# Editing an antibody against a dinitrogenase cofactor biosynthesis protein

The starting design is an antibody Fv, with a heavy chain (HC) and a light chain (LC), set against a dinitrogenase iron-molybdenum cofactor biosynthesis domain-containing protein.

Starting design: VH: EVTLKESGPALVKPTQTLTLTCTFSGFSITTIGTIDGWIRQPPGKALEWLANIFWLDVKNYNPSLKNRLTISKDTSKNQVVLTMTNMDPVDTATYYCARDDPEEHVVWGQGTMVTVSS VL: DIQMTQSPSSLSASVGDRVTITCLASEDIDKDLAWYQQKPGKAPKLLIYAADKLESGVPSRFSGSGSGTDYTLTISSLQPEDFATYYCQQLWKTAITFGGGTKVEIK

Target sequence: MKVAISSTGEKVTDNVSEVFARCPYFVVAEIENEKIQTTEIIENKIANQLGQAGISAAQLMAEKDVKAVITKNVGPRALDVLNQFQIGVYTGEGGVEKVLQEFIDGKLKRIN

Folding the sequences together gives this model.
Amino acid sequence: MKVAISSTGEKVTDNVSEVFARCPYFVVAEIENEKIQTTEIIENKIANQLGQAGISAAQLMAEKDVKAVITKNVGPRALDVLNQFQIGVYTGEGGVEKVLQEFIDGKLKRIN
Amino acid sequence: EVTLKESGPALVKPTQTLTLTCTFSGFSITTIGTIDGWIRQPPGKALEWLANIFWLDVKNYNPSLKNRLTISKDTSKNQVVLTMTNMDPVDTATYYCARDDPEEHVVWGQGTMVTVSS
Amino acid sequence: DIQMTQSPSSLSASVGDRVTITCLASEDIDKDLAWYQQKPGKAPKLLIYAADKLESGVPSRFSGSGSGTDYTLTISSLQPEDFATYYCQQLWKTAITFGGGTKVEIK
């Protein structure tokens, strides 16, 4: 399954972003058998969008076949669209690599 | 050159359904990150947003008009389509389509005037 | 729906004057606000996005400011080509709304 993490930077050693829709980067990890198989770094162009960023960011997750999102905060409109695409939303903070492991270990709280 | 062009009838009778198309030239309507929408402006009055559609078909409508509006894409014709039912003389306006994306921001069509009269 | 109250509805000014136009949102819109210029018979043109960011190709005499519910468009030195109607637009909620417009006339 694919999991996306809102990130402050392009490296897995960077932190989970304070925001979902306008975060600078998304880190997308492929997880199989409780192991990280691959990671992709996406520069988030939606961060500079005029408005409606929550809806756009949620659609970007669906386009990338993401099944779960890890972020510190998420707005209600992004959450509504993530729900429509049946994407789980989990809260996490600190290092991206750390929260990804916490997700694999079942330690993160799901909010939807 | 990237352009948007509105097309549809210039005259509609009350109660009829209006169909407007926005034809895109120079790029695909399936481009990731784009938002396409419709805005109208009655003569001498303010702009009024009608609807938008995102590249994966998330759709939003003006709440006061949502029972009358349908927005869709026709990807084979590179068009965004708006239908509006039960037209009334108060719906007389110039109708614009517009595209918004994260990098180039908003681009408007030139608009098409629709008159609703008996 | 978020109501956008734009004022004044019209104004007259001389070339070189500083002009300010305000928009009040009925609730916090977190700077998801754009300003447009519209000339007769033309589609609106984007001037300012994100409340205070100048769109590429727009003259630097245009500026935007504000946060929360209170937003302002300023033209620092009015030029003859600035005769137009100006609109604010909030893009915070799914139901997008415009202000009522401000017609700027050159004396």
């Amino acid at each position: 399954m694919k999991v996306a993490i809102s990130s402050t930077g392009e490296k897995v050693t960077d932190n989970v972003s304070e925001v979902f829709a306008r975060c600078p980067y998304f880190v997308v990890a492929e997880i199989e058998n409780e192991k990280i198989q691959t990671t992709e770094i996406i520069e988030n162009k939606i961060a500079n969008q005029l408005g409606q960023a929550g809806i756009s960011a949620a659609q970007l997750m669906a386009e990338k076949d993401v099944k779960a999102v890890i972020t510190k905060n998420v707005g209600p409109r992004a959450l509504d669209v993530l729900n429509q695409f049946q994407i789980g939303v989990y809260t996490g903070e600190g290092g991206v690599e750390k929260v990804l492991q916490e997700f694999i270990d079942g330690k993160l709280k799901r909010i939807n | 050159e990237v352009t948007l062009k509105e097309s549809g009838p210039a005259l509609v009778k009350p109660t009829q359904t209006l169909t407007l198309t926005c034809t895109f030239s120079g790029f695909s309507i399936t481009t990731i990150g784009t938002i396409d929408g419709w805005i109208r402006q009655p003569p001498g009055k303010a702009l009024e947003w009608l609807a938008n559609i995102f590249w994966l078909d998330v759709k939003n409508y003006n709440p006061s008009l949502k029972n009358r509006l349908t927005i869709s894409k026709d990807t084979s014709k590179n068009q965004v389509v708006l239908t509006m039912t039960n037209m009334d003389p108060v719906d007389t306006a110039t109708y614009y389509c517009a595209r918004d994306d994260p990098e180039e921001h908003v681009v408007w069509g030139q608009g098409t005037m629709v008159t609703v009269s008996s | 729906d978020i109501q956008m109250t734009q004022s004044p509805s019209s104004l007259s000014a001389s070339v070189g004057d500083r002009v300010t136009i305000t928009c009040l949102a009925s609730e916090d819109i977190d700077k998801d606000l754009a300003w447009y210029q519209q000339k007769p018979g033309k589609a609106p043109k984007l001037l300012i996005y994100a409340a205070d960011k100048l769109e590429s190709g727009v003259p630097s005499r245009f500026s935007g400011s504000g946060s929360g519910t209170d937003y302002t468009l300023t033209i620092s030195s009015l030029q003859p080509e600035d005769f137009a109607t100006y609109y604010c637009q909030q893009l915070w909620k799914t139901a997008i709304t415009f202000g009522g417009g401000t017609k700027v006339e050159i004396k």

Residues are numbered sequentially along each chain, not by an antibody scheme. All structures and effects here are computed rather than measured, with each effect reflecting how a prediction model rates the interface.

The Fv sits across a target helix and the loop leading into it. HC Phe54, Trp55, Leu56 and Val58, all in CDR-H2, cover the helix from target Ile55 to Glu63. In the loop, target Leu50 lies between the two antibody chains, while target Gln52 hydrogen-bonds to the CDR-L3 backbone. Salt bridges join HC Glu103 to target Lys45 and LC Asp32 to target Arg22.

Each variant is made from the best design so far, called the incumbent, and compared with it.

## HC W55H

What happens when histidine replaces HC Trp55 in CDR-H2?

W55H is predicted to diminish binding sharply, so the starting design stays. The tryptophan rests against target Ser56, Gln59 and Leu60, and with histidine the antibody cannot be placed reliably. The smaller, more polar ring probably covers too little of the helix.

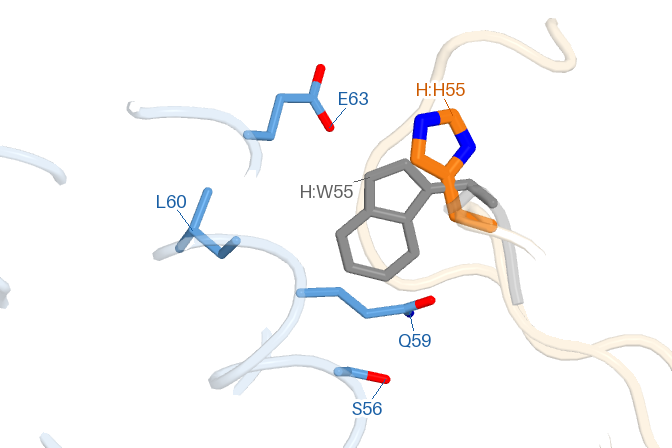
HC W55H, with the old side chain in gray, the new one in orange, and target Ser56, Gln59, Leu60 and Glu63 in blue. Only one of the repeated predictions is pictured each time, with dashes for its possible hydrogen bonds; some don't hold up in repeat predictions, and the text doesn't count them.

## HC L56K

How does lysine fare in place of HC Leu56, the next residue along?

The prediction for L56K is diminished binding, and leucine is kept. Leucine contacts target Gln59, Glu63 and Phe85, and its backbone hydrogen-bonds to Gln59. Lysine holds no lasting contact with the target. Despite the nearby glutamate, this spot seems to prefer a nonpolar side chain.

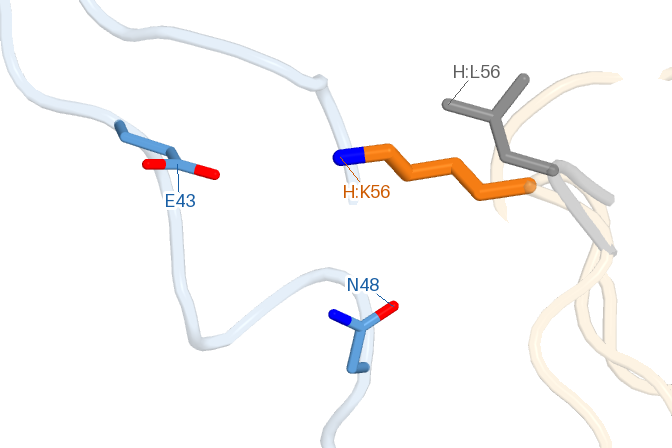
HC L56K, with the old binder overlaid on the new pose and target Glu43 and Asn48 shown.

## HC F54Y

What does adding a hydroxyl to HC Phe54 do?

F54Y is expected to diminish binding greatly and is dropped. This CDR-H2 ring nestles among target Gln52, Ile55, Ser56 and Gln59, whereas the tyrosine variant yields no trustworthy complex. The site may offer the hydroxyl neither room nor a hydrogen-bond partner.

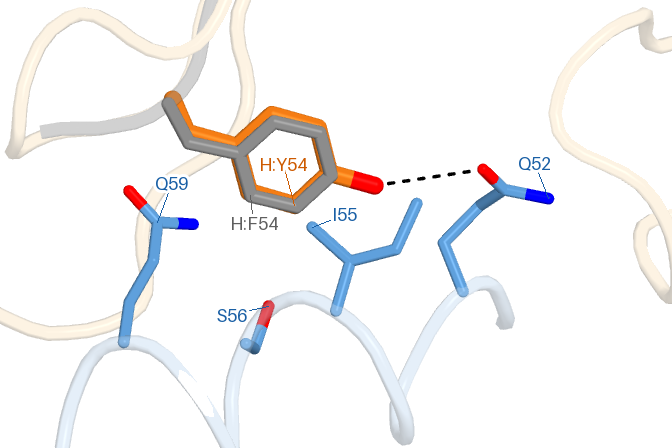
HC F54Y among target Gln52, Ile55, Ser56 and Gln59.

## LC T94A

What follows from trimming LC Thr94 in CDR-L3 to alanine?

T94A leaves predicted binding about the same, and the incumbent stands. Threonine leans on target Arg77, while alanine only grazes Arg77 and Gln52. The threonine's contact therefore appears to contribute little.

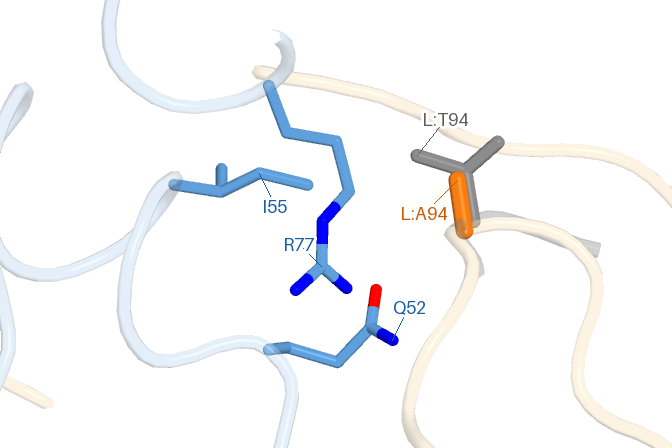
LC T94A near target Gln52, Ile55 and Arg77.

## LC I96A

How does the design respond to alanine at LC Ile96, also in CDR-L3?

Binding is predicted to diminish steeply with I96A, so isoleucine remains. It only brushes target Gln52, yet without it no dependable binding arrangement emerges. So faint a contact does not explain the loss. The side chain's bulk may support the surrounding antibody loops.

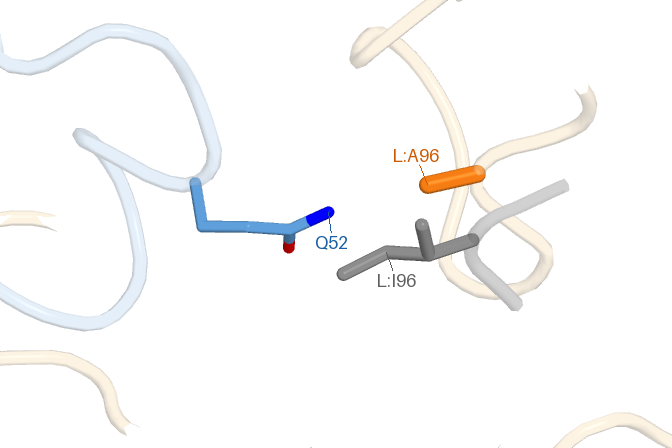
LC I96A beside target Gln52.

## LC D32F

What if LC Asp32 in CDR-L1 becomes phenylalanine?

D32F is predicted to diminish binding severely and is set aside. Aspartate forms a salt bridge with target Arg22, and the variant's placement is uncertain. A bulky neutral ring cannot supply that charge pairing, which likely helps orient the antibody.

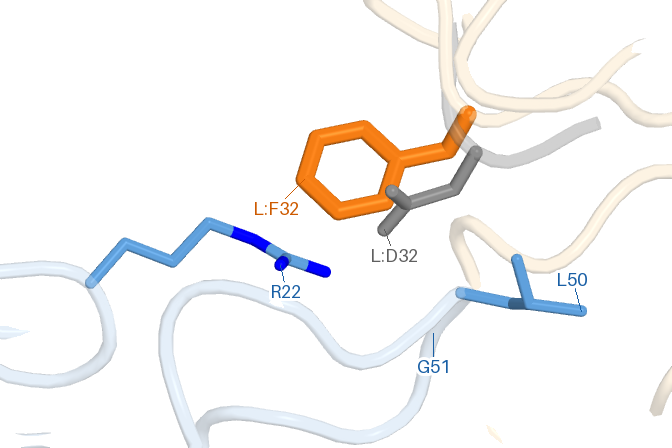
LC D32F with target Arg22, Leu50 and Gly51.

## HC W55E

What does glutamate do at HC Trp55?

W55E diminishes predicted binding, and tryptophan stays. As with histidine, the fit against target Ser56, Gln59 and Leu60 gives way to a complex that cannot be modelled with confidence. Both results suggest that this patch needs a broad, mostly nonpolar surface.

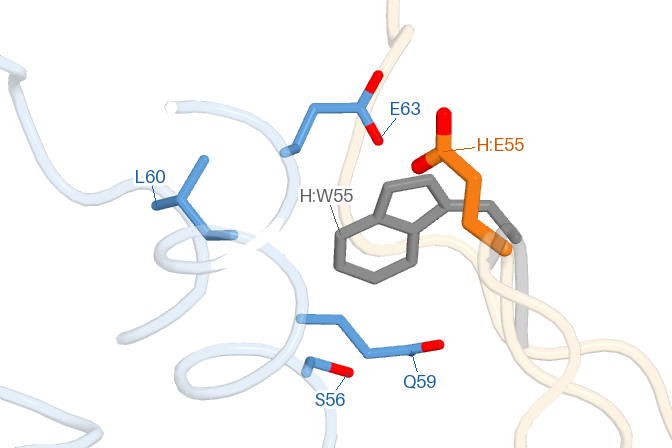
HC W55E with target Ser56, Gln59, Leu60 and Glu63.

## LC K93S

What comes of shortening LC Lys93 in CDR-L3 to serine?

K93S is predicted to boost binding, and this variant becomes the incumbent. Either residue hydrogen-bonds to target Gln52 through its backbone. Elsewhere, HC Asn52 gains a hydrogen bond to target Gln52, the LC Leu91 backbone loses its bond to that glutamine's side chain, and HC Asp100 leaves target Leu50. Removing the long, charged side chain may let the loops settle differently, though these mixed changes give no clear cause.

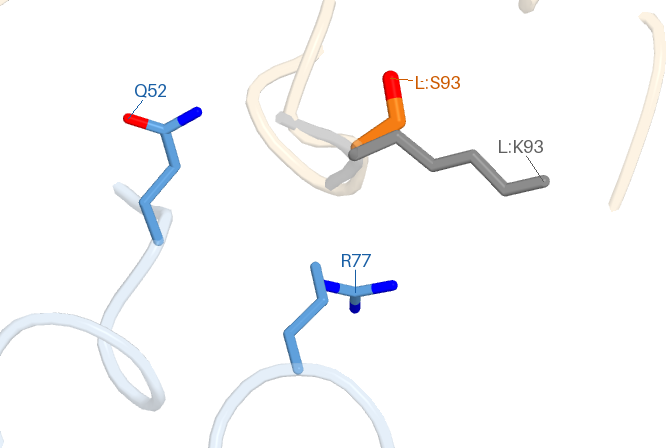
LC K93S near target Gln52 and Arg77.

## LC Y49Q

How does glutamine compare with the framework residue LC Tyr49?

With Y49Q, binding is expected to diminish, so tyrosine is retained. Both side chains touch target Leu50, but HC His105 loses its contact with that leucine and its hydrogen bond to the target Asn48 backbone, and HC Pro102 parts from target Ile46. New contacts from HC Ile35 to target Gln49 and from HC Asp100 to the target Leu50 backbone apparently fail to compensate. The ring may help organize the pocket around the leucine.

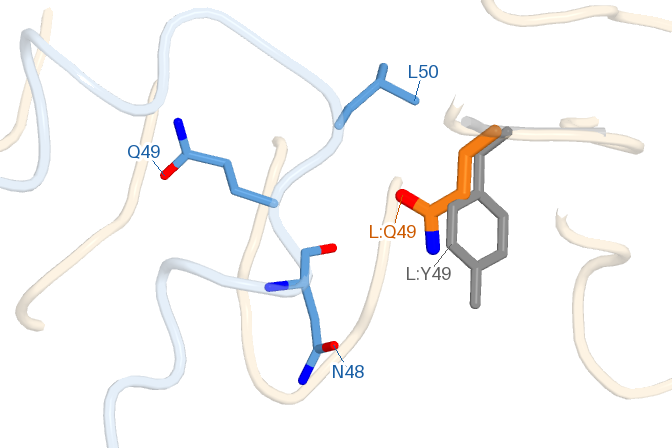
LC Y49Q with target Asn48, Gln49 and Leu50.

## HC I32T

What changes when HC Ile32 in CDR-H1 becomes threonine?

I32T boosts predicted binding and joins LC K93S in the incumbent. Isoleucine simply lies against target Glu63. Threonine keeps that contact and adds a hydrogen bond, and HC Trp55 now bonds to the same glutamate. A similarly branched side chain bearing a hydroxyl is plausibly a better neighbour for a carboxylate.

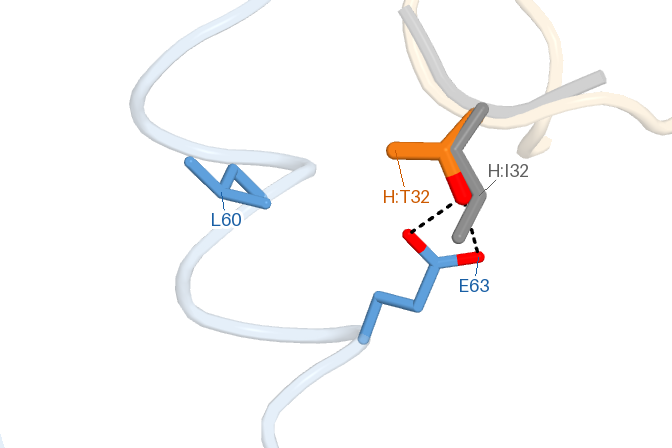
HC I32T beside target Leu60 and Glu63.

## HC L56M

What is the effect of methionine at HC Leu56?

L56M makes little difference to predicted binding and is not carried forward. Methionine preserves the backbone hydrogen bond to target Gln59 and the contacts with Gln59, Glu63 and Phe85. It also reaches target Ala62, while the LC Thr94 backbone gains a bond to target Gln52. Taken with the lysine result, this suggests that hydrophobic character matters more here than exact shape or extra contacts.

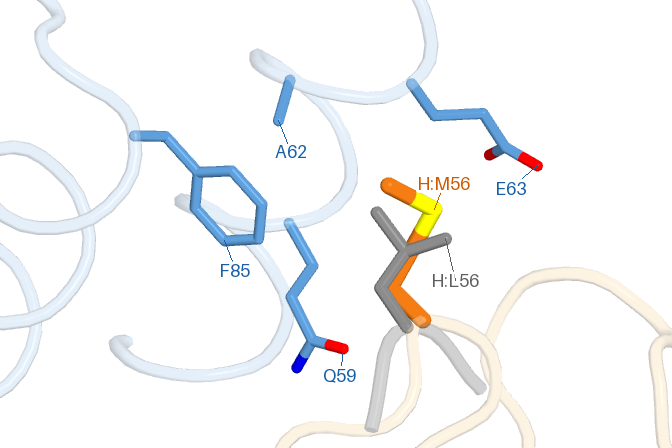
HC L56M with target Gln59, Ala62, Glu63 and Phe85.

## HC D101T

What happens if threonine replaces HC Asp101 in CDR-H3?

A boost in binding is predicted for D101T, making this variant the incumbent. Neither residue is in steady touch with the target, so contacts do not explain the gain. Removing the charge or adding a branched side chain might favor a useful loop shape.

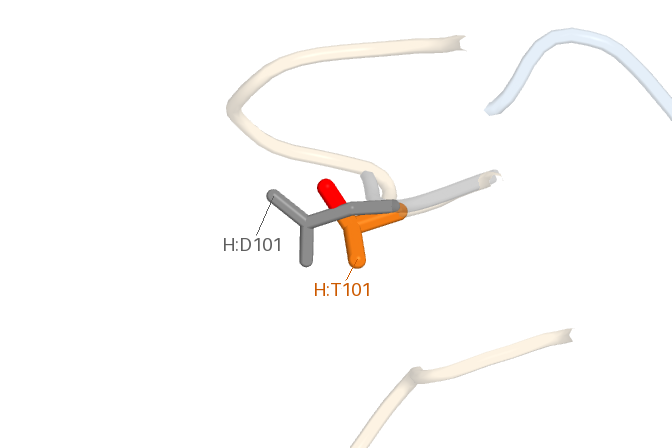
HC D101T, with no target residue close enough to draw.

## HC P102W

How does tryptophan fare at the neighbouring HC Pro102?

P102W is predicted to diminish binding, leaving the incumbent in place. Proline meets target Lys45, Ile46 and Gln49. Tryptophan, for all its size, keeps Lys45 and Ile46 but misses Gln49. Proline's compact ring and restricted backbone may hold CDR-H3 in a closer fit.

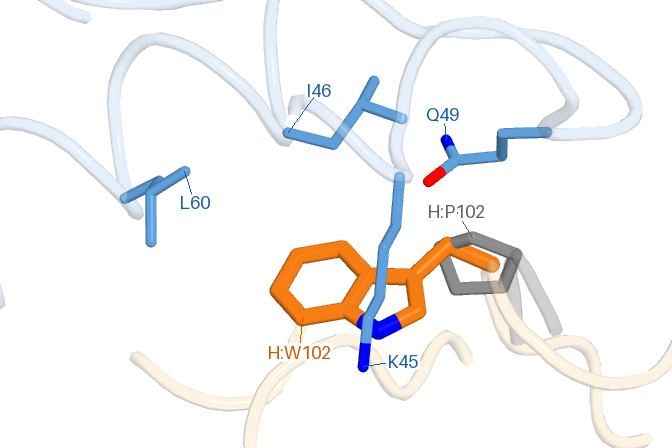
HC P102W with target Lys45, Ile46, Gln49 and Leu60.

## LC I96R

What does arginine do in place of LC Ile96?

Predicted binding holds roughly level with I96R, and isoleucine is kept. In the incumbent it rests on target Gln52. Arginine does too and adds a hydrogen bond there, while LC Trp92 gains contact with target Arg77. Given the result with alanine, this position seems to need bulk more than a particular chemistry.

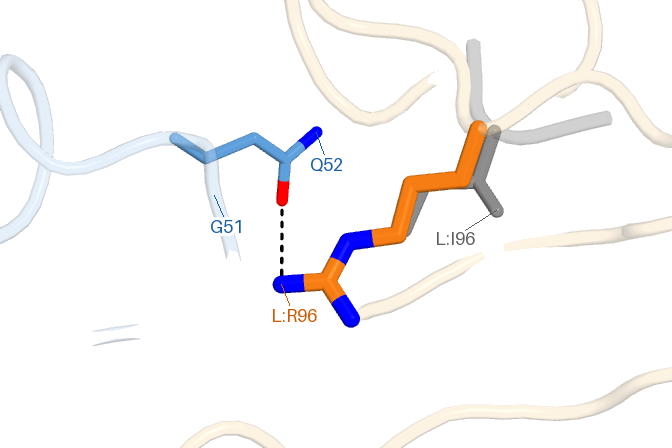
LC I96R beside target Gly51 and Gln52.

## HC T32R

What if HC Thr32 is exchanged for arginine?

T32R is expected to diminish binding, so threonine stays. Arginine still contacts target Glu63 and trades the hydrogen bond for a salt bridge, but it also brings positive charge close to target Lys64. HC Asn52 loses its bond to target Gln52 as well. Repulsion and added bulk may outweigh the new charge pair.

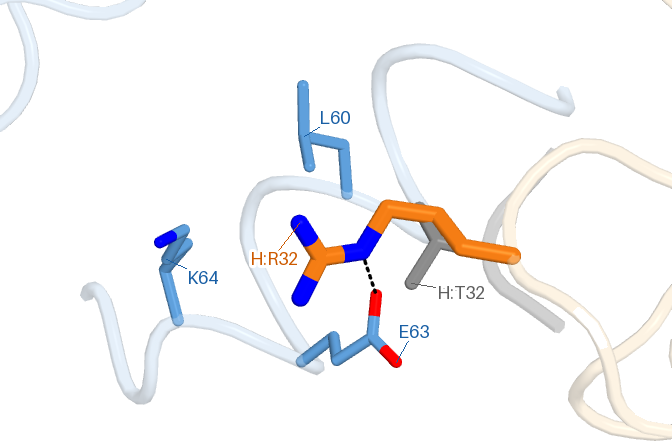
HC T32R with target Leu60, Glu63 and Lys64.

## HC I35W

What follows from enlarging HC Ile35 in CDR-H1 to tryptophan?

I35W diminishes computed binding and is not adopted. Isoleucine only skims target Gln49 and Ser56, whereas tryptophan presses on target Gln52, which loses its hydrogen bond with HC Asn52. The HC Gly33 backbone and HC Asp100 gain bonds to target Gln49, and HC Trp55 settles against target Glu63. Crowding around target Gln52 may cost more than these additions return.

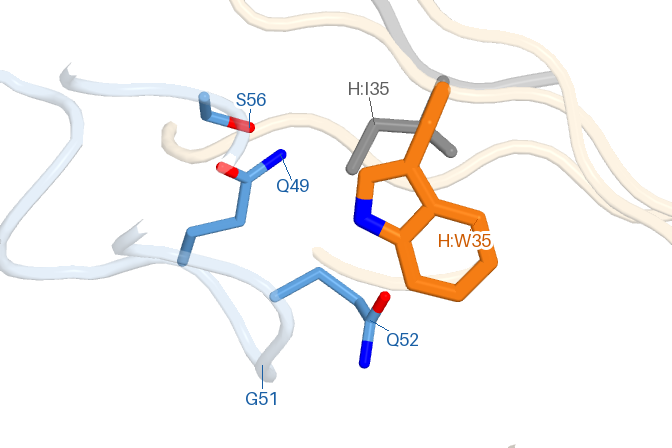
HC I35W with target Gln49, Gly51, Gln52 and Ser56.

## LC Y49R

How does the design respond to arginine at LC Tyr49?

Diminished binding is predicted for Y49R, and the incumbent is unchanged. Arginine maintains the contact with target Leu50, but HC His105 again lets go of target Leu50 and the Asn48 backbone, and HC Pro102 loses target Gln49. The parallel with glutamine suggests that tyrosine helps position CDR-H3.

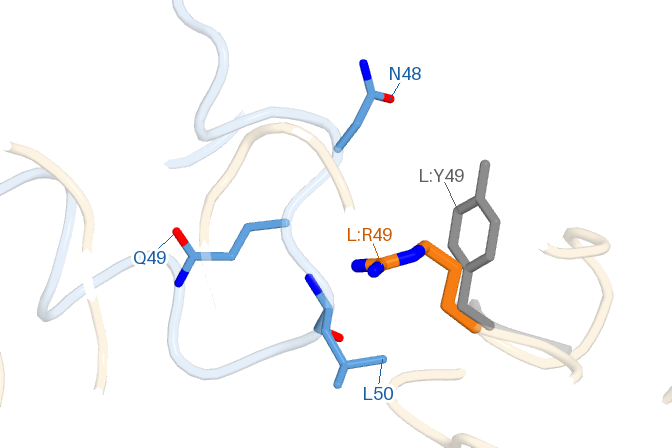
LC Y49R near target Asn48, Gln49 and Leu50.

## HC P102I

What is the effect of isoleucine at HC Pro102?

P102I is predicted to diminish binding, so proline remains. Like tryptophan, isoleucine touches target Lys45 and Ile46 but gives up Gln49. HC His105 also slips off target Leu50, although HC Val58 picks up target Val81. Hydrophobicity alone seems no substitute for proline's geometry.

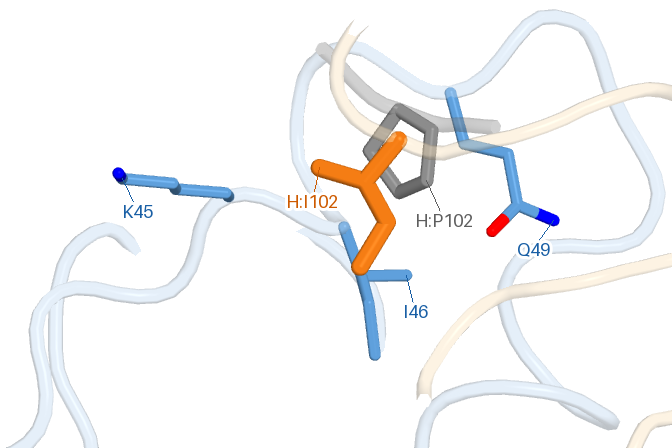
HC P102I with target Lys45, Ile46 and Gln49.

## The resulting design

The best design carries LC K93S, HC I32T and HC D101T. Together these edits are predicted to boost binding greatly over the start, and the interface is modelled with confidence.

Final sequence: VH: EVTLKESGPALVKPTQTLTLTCTFSGFSITTTGTIDGWIRQPPGKALEWLANIFWLDVKNYNPSLKNRLTISKDTSKNQVVLTMTNMDPVDTATYYCARDTPEEHVVWGQGTMVTVSS VL: DIQMTQSPSSLSASVGDRVTITCLASEDIDKDLAWYQQKPGKAPKLLIYAADKLESGVPSRFSGSGSGTDYTLTISSLQPEDFATYYCQQLWSTAITFGGGTKVEIK

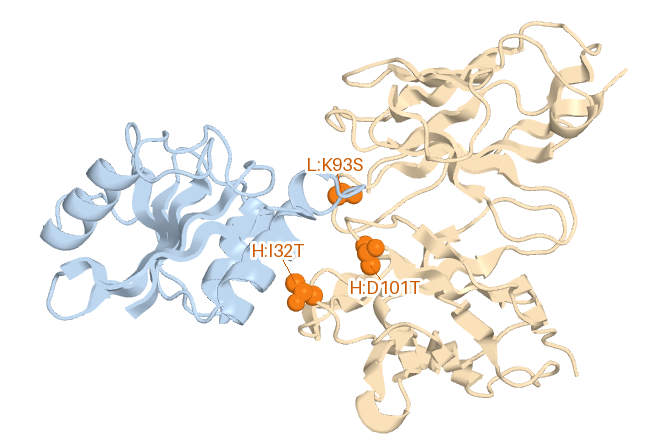
The whole final complex, with the target in pale blue, the binder in pale orange and the side chains that differ from the start as orange spheres.

## What this target wants from a binder

Along the helix, the predictions favor a largely hydrophobic CDR-H2: phenylalanine at HC 54, tryptophan at HC 55 and leucine or methionine at HC 56. Beside target Glu63, they favor a small hydrogen-bond donor, threonine, at HC 32.

At the loop, the favored design encloses target Leu50 with LC Leu46, Tyr49 and Leu91 and HC His105 and Val106. It meets target Gln52 with hydrogen bonds from HC Asn52 and the CDR-L3 backbone, with serine preferred to lysine at LC 93 and a sizeable side chain at LC 96. It keeps LC Asp32 opposite target Arg22, and threonine and proline at HC 101 and 102. LC 94 tolerates alanine.

The predictions argue against adding polarity or charge to the CDR-H2 patch, placing positive charge near target Lys64, crowding target Gln52 from HC 35, shrinking LC 96, or replacing LC Asp32, LC Tyr49 or HC Pro102. They also caution against judging an edit by its own contacts, since a residue can gain one to no benefit, or matter without touching the target.